Biochemist: The target is a DUF2147 domain-containing protein from Moraxella: MRLMTKFIAATAGLTLASMAFAADPIVGNWQMSENGQPKAVVKITESGGKFSGVVISGQTEKAKQYVGKTVILNAENLGGGKYKGKAKDPRWGIIPAVNADITLNGNKLTLKTLKGSQVLTRK

The starting nanobody, numbered sequentially along its chain, is: EVQLVESGGGLVQPGGSLTLSCAASGFTVSDGDIAWYRQAPGKKRELVAFIFGPRNRDYMDSVKGRFTISRDNAKNSVYLQMNSLRAEDTAVYYCAASEEGSASTSWGQGTLVTVSS

Structural biologist: All structures and effects on binding here are a prediction model's presumably reasonable guesses, not measurements.

Biochemist: The first design changes the binder's Phe52 to Glu in CDR2 and Gly101 to Trp in CDR3. What happens?

Structural biologist: The starting nanobody has no reliable placement on the target, so neither residue has assignable contacts. Predicted affinity decreases. The variant cannot be placed either, leaving the cause unclear.

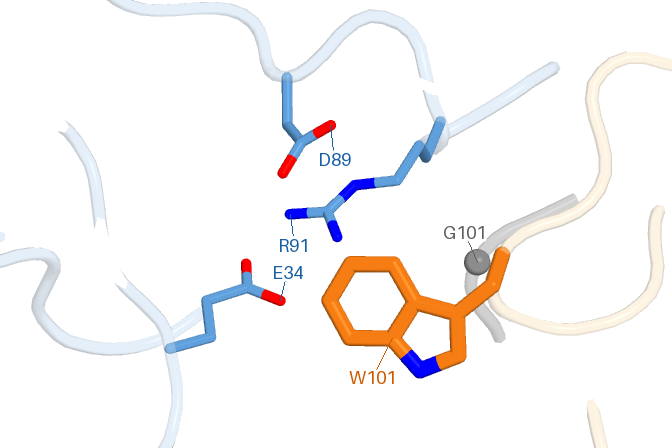
Gly101 to Trp is shown with target Glu34, Asp89 and Arg91, the old residue in gray, the new in orange and the target's in blue. Dashes in these pictures mark polar contacts in a single prediction; the description keeps to bonds found in a majority of the models.

Biochemist: What about Pro54 to Asn in CDR2 and Ser104 to Asp in CDR3?

Structural biologist: Again there are no starting contacts to consult. The modelled interaction gets stronger, and this becomes the reference. A defined pose emerges, with Asn54 hydrogen bonding to the backbone of target Leu114 and Lys115. Asp104 finds no consistent partner, so Asn54 is the likelier contributor, though untested alone.

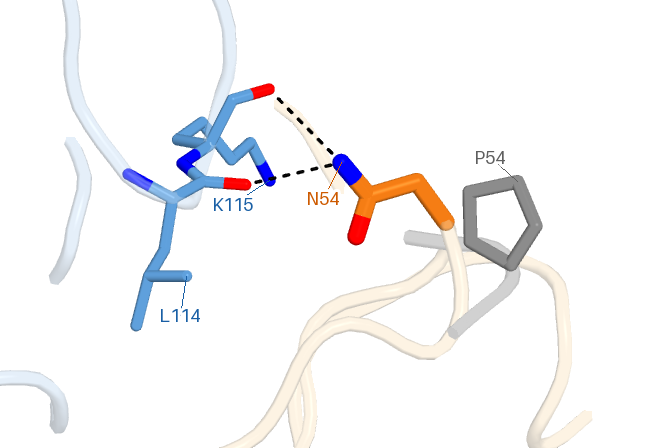
Pro54 to Asn is shown with target Leu114 and Lys115.

Biochemist: And Phe52 to Trp with Ser102 to Ala?

Structural biologist: Phe52 rests against target Ile95, Leu114 and Lys115, while Ser102 in CDR3 grazes target Arg91 and Gly93. Predicted affinity decreases sharply. The pose becomes uncertain, and neither mutation can be singled out.

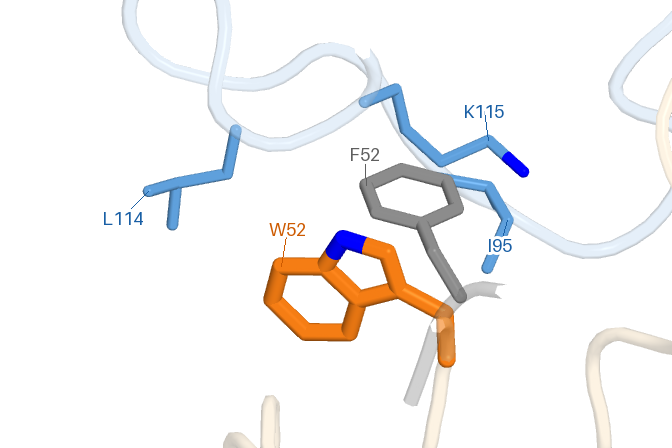
Phe52 to Trp is shown with target Ile95, Leu114 and Lys115.

Biochemist: How do Asn54 to Phe and Ser98 to Ile fare?

Structural biologist: Asn54 holds the target backbone, and Ser98 in CDR3 brushes target Gly93 and Ile94. The pair is computed to be unfavorable, with no dependable pose. A phenyl ring cannot replace asparagine's hydrogen bonds, which may be why.

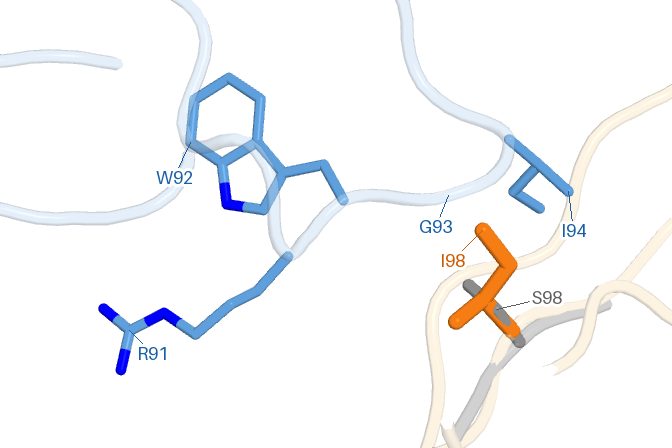
Ser98 to Ile is overlaid on the reference pose beside target Arg91, Trp92, Gly93 and Ile94.

Biochemist: What of the binder's Ile34 to Met in CDR1, with Gly101 to Asp?

Structural biologist: Ile34 just reaches target Ile94, and Gly101's backbone hydrogen bonds to target Lys62. Predicted affinity increases, and both mutations are kept. Asp101 forms a salt bridge with target Arg91, despite the like charge of target Glu34 nearby. Met34 skims target Ile94 and Ile95, and binder Thr105 now meets target Gly93. The charge pairing may help, but its share is unknown.

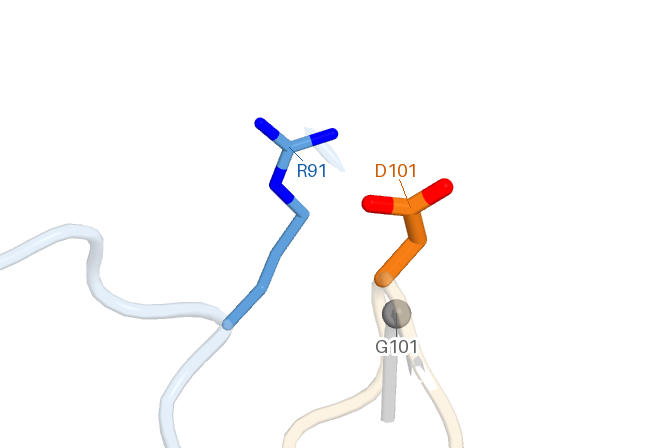
Gly101 to Asp is shown with target Arg91.

Biochemist: Suppose Phe52 to Trp comes with Asn56 to Tyr, also in CDR2?

Structural biologist: Phe52 now contacts target Trp92 as well, and Asn56 lies against target Leu114, bonding to its backbone. Predicted affinity is about the same, so the reference stays. Trp52 adds the target's Val98, Tyr56 covers target Leu114 and Lys115, and Ser102 gains backbone hydrogen bonds to target Arg91 and Gly93. However, Asn54's hydrogen bonds disappear, as does binder Asp33's salt bridge to target Lys115. Gains and losses plausibly cancel.

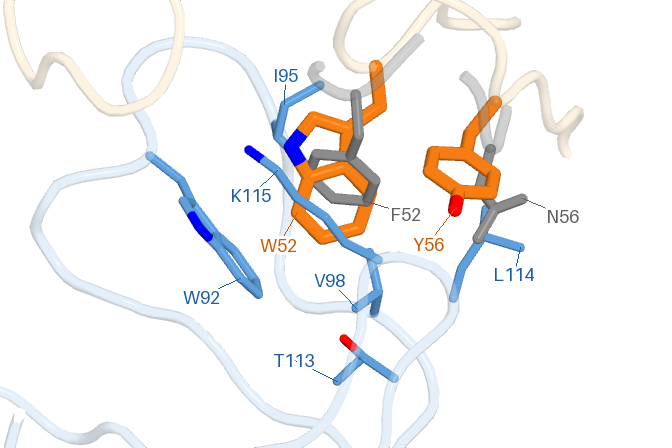
Phe52 to Trp and Asn56 to Tyr are shown with target Trp92, Ile95, Val98, Leu114 and Lys115.

Biochemist: And Ser102 to Thr with Ala103 to Gly?

Structural biologist: Both CDR3 residues only skirt the target around Arg91 and Gly93. The modelled interaction is essentially unchanged, and neither mutation is kept. Thr102's backbone bonds to target Lys62 while Asp101 loses its salt bridge, perhaps an even trade.

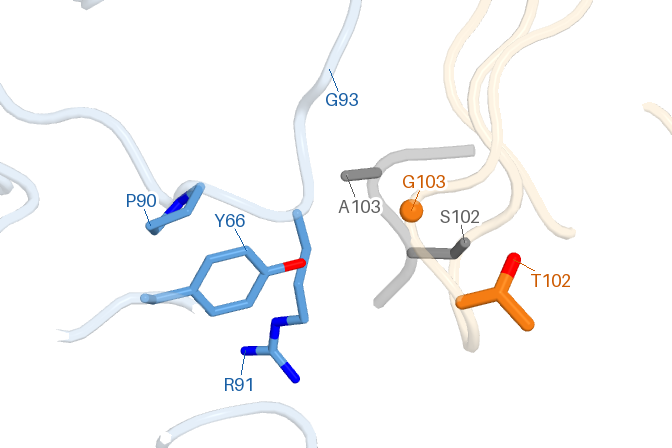
Ser102 to Thr and Ala103 to Gly are shown with target Tyr66, Pro90, Arg91 and Gly93.

Biochemist: What do Ala35 to Pro in CDR1 and Phe50 to Val in CDR2 do?

Structural biologist: Ala35 grazes target Ile94, and Phe50 sits against target Ile95 and Pro96. The modelled interaction gets much weaker. Pro35 contacts target Ile95, but Val50 hardly reaches it, and Phe52 loses target Trp92. Removing the ring probably costs hydrophobic contact, and proline may distort the binder's backbone.

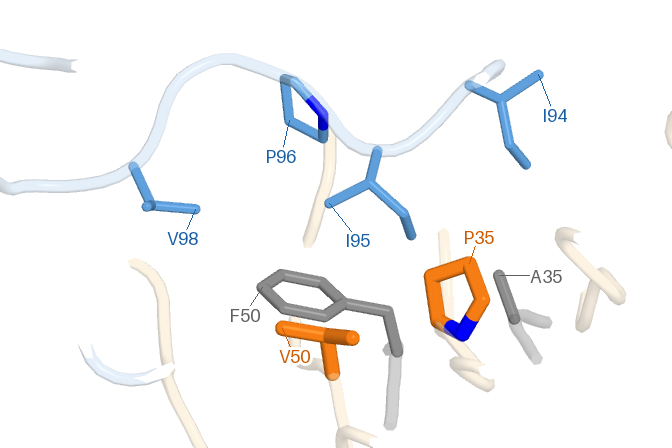
Phe50 to Val and Ala35 to Pro are shown with target Ile94, Ile95, Pro96 and Val98.

Biochemist: How about Ser98 to Val with Ala103 to Gly?

Structural biologist: Ser98 now leans on target Ile94, while Ala103 remains peripheral. Predicted affinity increases greatly, making this the reference. The binder's Val98 nestles among target Trp92, Ile94 and Ile95, and framework Tyr37 gains contact with that Ile94. Gly103 touches little, and Asp101's salt bridge goes. Since Gly103 also appeared in a neutral pair, the likely driver is valine fitting this hydrophobic patch.

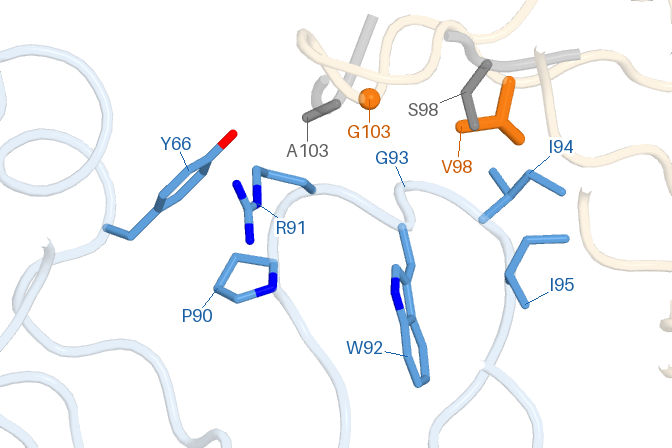
Ser98 to Val and Ala103 to Gly are shown with target Tyr66 and Pro90 through Ile95.

Biochemist: Then Arg57 to Ser in CDR2, with Ser102 to Thr?

Structural biologist: Arg57 brushes target Leu114, and Ser102 skims target Lys62 and Tyr66. Predicted affinity holds roughly level, and the reference stands. Ser57 stays marginal, while Thr102's backbone bonds to target Tyr66. These side chains seem to contribute little.

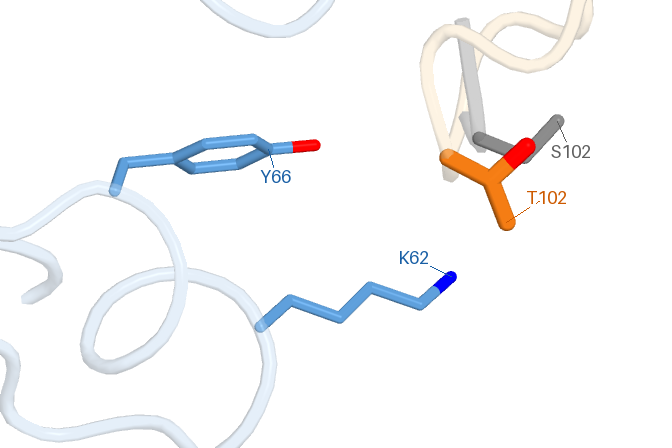
Ser102 to Thr is shown with target Lys62 and Tyr66.

Biochemist: What follows from Asp58 to Gly and the binder's Val98 to Ser?

Structural biologist: Asp58 in CDR2 rests on target Leu114, and the valine occupies the hydrophobic patch. The combination is computed to be strongly unfavorable. Ser98 hydrogen bonds to the backbone of target Trp92 but gives up valine's packing, and Gly58 has no lasting contact. Either loss could matter.

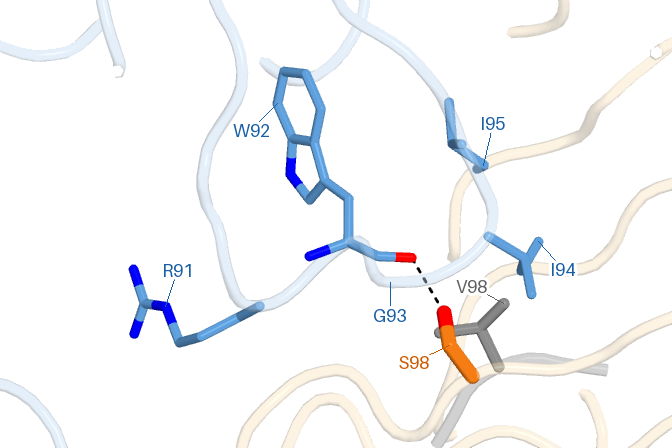
Binder Val98 to Ser is shown with target Arg91 through Ile95.

Biochemist: And the binder's Ala35 to Leu with Val98 to Arg?

Structural biologist: Ala35 lightly touches target Ile94 and Ile95, both already covered by the valine. Predicted affinity decreases steeply. Yet Leu35 contacts both isoleucines, Arg98 bonds to the backbone of target Arg91, and binder Glu100 pairs with target Lys115. Arginine brings charge into a nonpolar patch near that positive lysine, which may outweigh these gains. Leucine could also crowd the site.

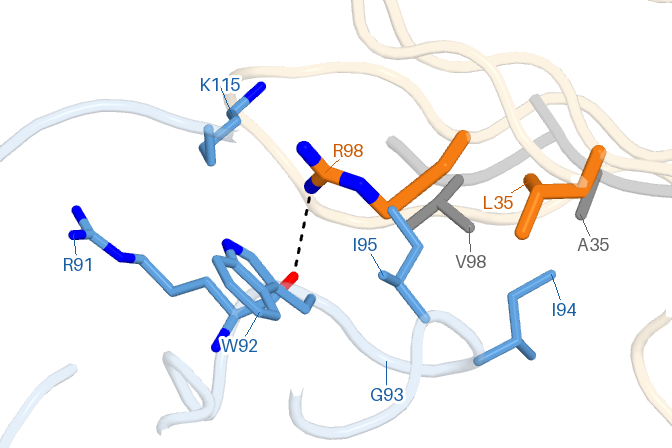
Binder Val98 to Arg and Ala35 to Leu are shown with target Arg91 through Ile95 and Lys115.

Biochemist: What about Asn54 to Arg with Asp101 to Asn?

Structural biologist: Asn54 bonds to the backbone of target Leu114 and Lys115, while Asp101 now only grazes target Lys62 and Arg91. The modelled interaction gets far weaker, and no trustworthy pose remains. Arginine may be too long to reproduce those bonds, and both mutations make the binder more positive near basic target residues.

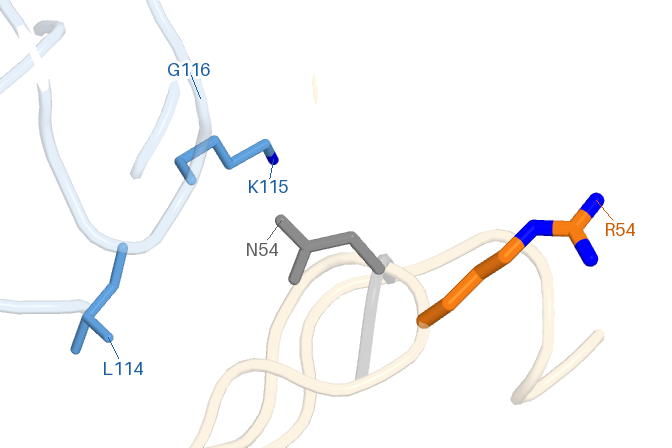
Asn54 to Arg is overlaid on the reference pose beside target Leu114, Lys115 and Gly116.

Biochemist: How does the binder respond to Asp33 to Glu and Val98 to Ile?

Structural biologist: Asp33 in CDR1 touches target Ile95 and pairs with target Lys115, and the valine meets target Trp92, Ile94 and Ile95. Predicted affinity decreases. Both replacements keep the same partners, so the contacts don't explain it. Each adds a carbon, possibly straining a close fit.

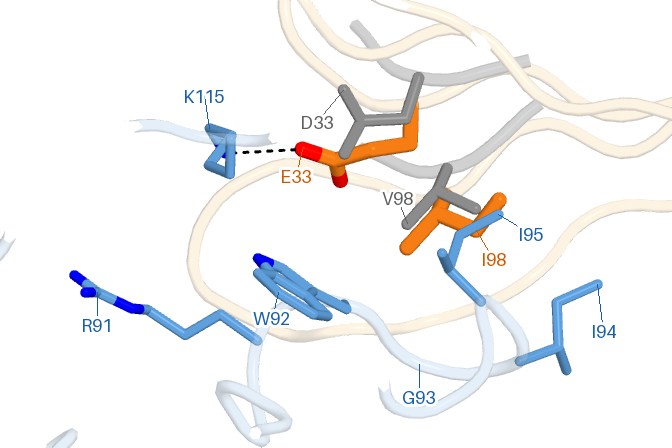
Binder Val98 to Ile and Asp33 to Glu are shown with target Arg91 through Ile95 and Lys115.

Biochemist: And Phe52 to Arg with Asn54 to Val?

Structural biologist: Phe52 spans the target's Trp92, Ile95, Val98, Leu114 and Lys115, beside Asn54's hydrogen bonds. This design is computed to be highly unfavorable and cannot be placed reliably. It probably suffers from charge on a largely hydrophobic surface, loss of the amide, or both.

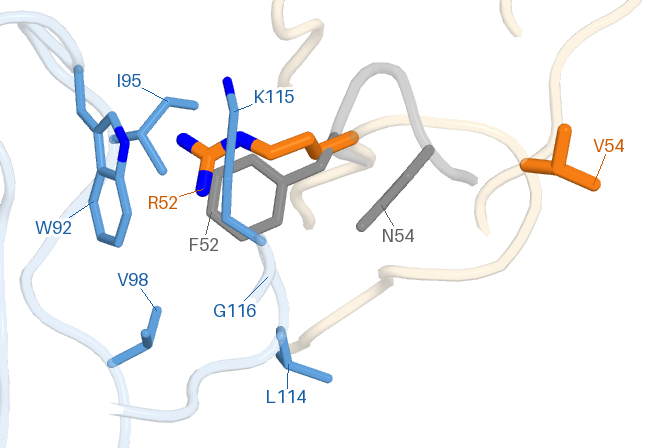
Phe52 to Arg and Asn54 to Val are overlaid on the reference pose beside target Trp92, Ile95, Val98, Leu114 and Lys115.

Biochemist: What of Phe52 to Gln with Asp58 to Ser?

Structural biologist: Both original residues touch target Leu114, with Phe52 also bridging to target Trp92 and Ile95. The modelled interaction gets much weaker, and the pose is again uncertain. Glutamine presumably cannot replace the ring's broad nonpolar face, though Ser58 may contribute.

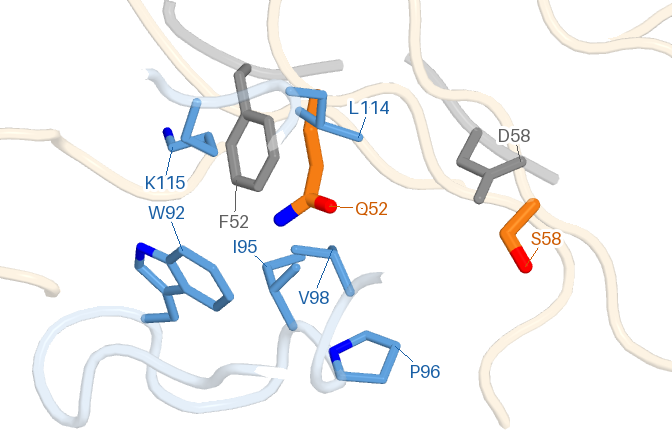
Phe52 to Gln and Asp58 to Ser are shown with target Trp92, Ile95, Pro96, Val98, Leu114 and Lys115.

Biochemist: How about Asn54 to Pro and Asp101 to Pro?

Structural biologist: Asn54 holds the target backbone, whereas Asp101 sits at the edge. Predicted affinity decreases markedly. Pro101 keeps the same faint contacts, but Pro54 has no stable partner. Proline cannot donate hydrogen bonds, which again suggests that the amide matters, although either proline could reshape its loop.

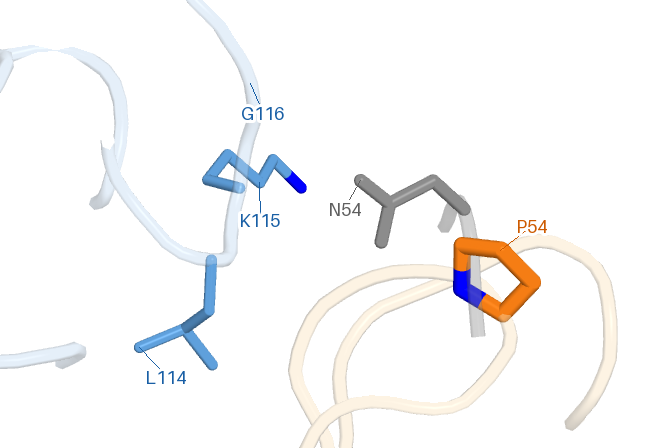
Asn54 to Pro is shown with target Leu114, Lys115 and Gly116.

Biochemist: And Phe50 to Tyr with Ser102 to Arg?

Structural biologist: Phe50 lies against the target's Ile95, Pro96 and Val98, and Ser102 brushes target Lys62 and Tyr66. The pair is computed to be very unfavorable. Tyr50 keeps the same partners and Arg102 just reaches target Lys62, so contacts explain little. A buried hydroxyl or repulsion from the lysine is possible.

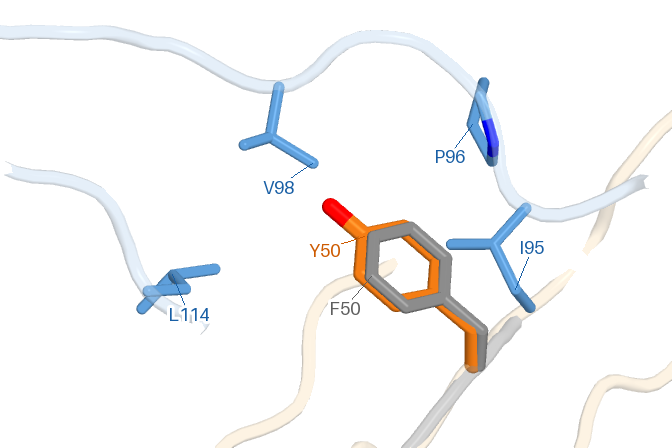
Phe50 to Tyr is shown with target Ile95, Pro96, Val98 and Leu114.

Biochemist: Which design comes out best overall?

Structural biologist: The one carrying Ile34 to Met, Pro54 to Asn, Ser98 to Val, Gly101 to Asp, Ala103 to Gly and Ser104 to Asp. Its modelled pose is confident, and its predicted affinity is far above the start's. Its sequence is: EVQLVESGGGLVQPGGSLTLSCAASGFTVSDGDMAWYRQAPGKKRELVAFIFGNRNRDYMDSVKGRFTISRDNAKNSVYLQMNSLRAEDTAVYYCAAVEEDSGDTSWGQGTLVTVSS

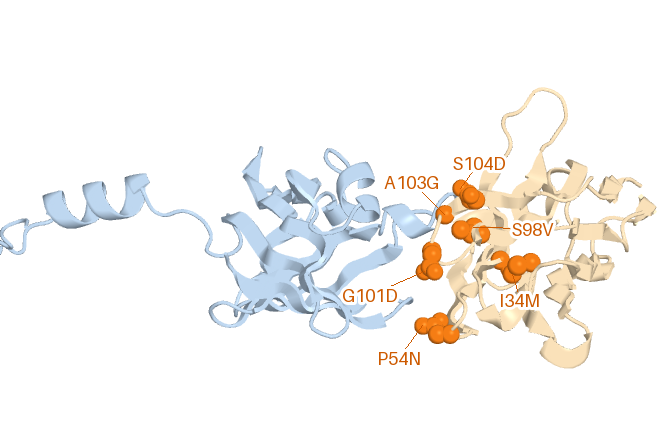
The final complex has the target in pale blue, the binder in pale orange and the side chains that differ from the start as orange spheres.

Biochemist: So what does this target want from a binder?

Structural biologist: The predictions favor hydrophobic cover for the target's Trp92, Ile94, Ile95 and Pro96. The binder supplies it through a compact Val98 and the rings of Phe50 and Phe52, supported by Tyr37, Leu47, Thr105 and Trp107. Around target Leu114 and Lys115, they favor short polar side chains: Asn54 and Asn56 bonding to the backbone, Asp33 pairing with the lysine and Asp58 resting on the leucine. Binder positions 57, 102 and 103 tolerate some small replacements.

Because the mutations come in pairs, individual blame is tentative. Still, the predictions argue against replacing the binder's Asn54, losing the aromatic ring at 52, shrinking or hydroxylating Phe50, making position 98 polar or larger, and adding arginine near the target's lysines.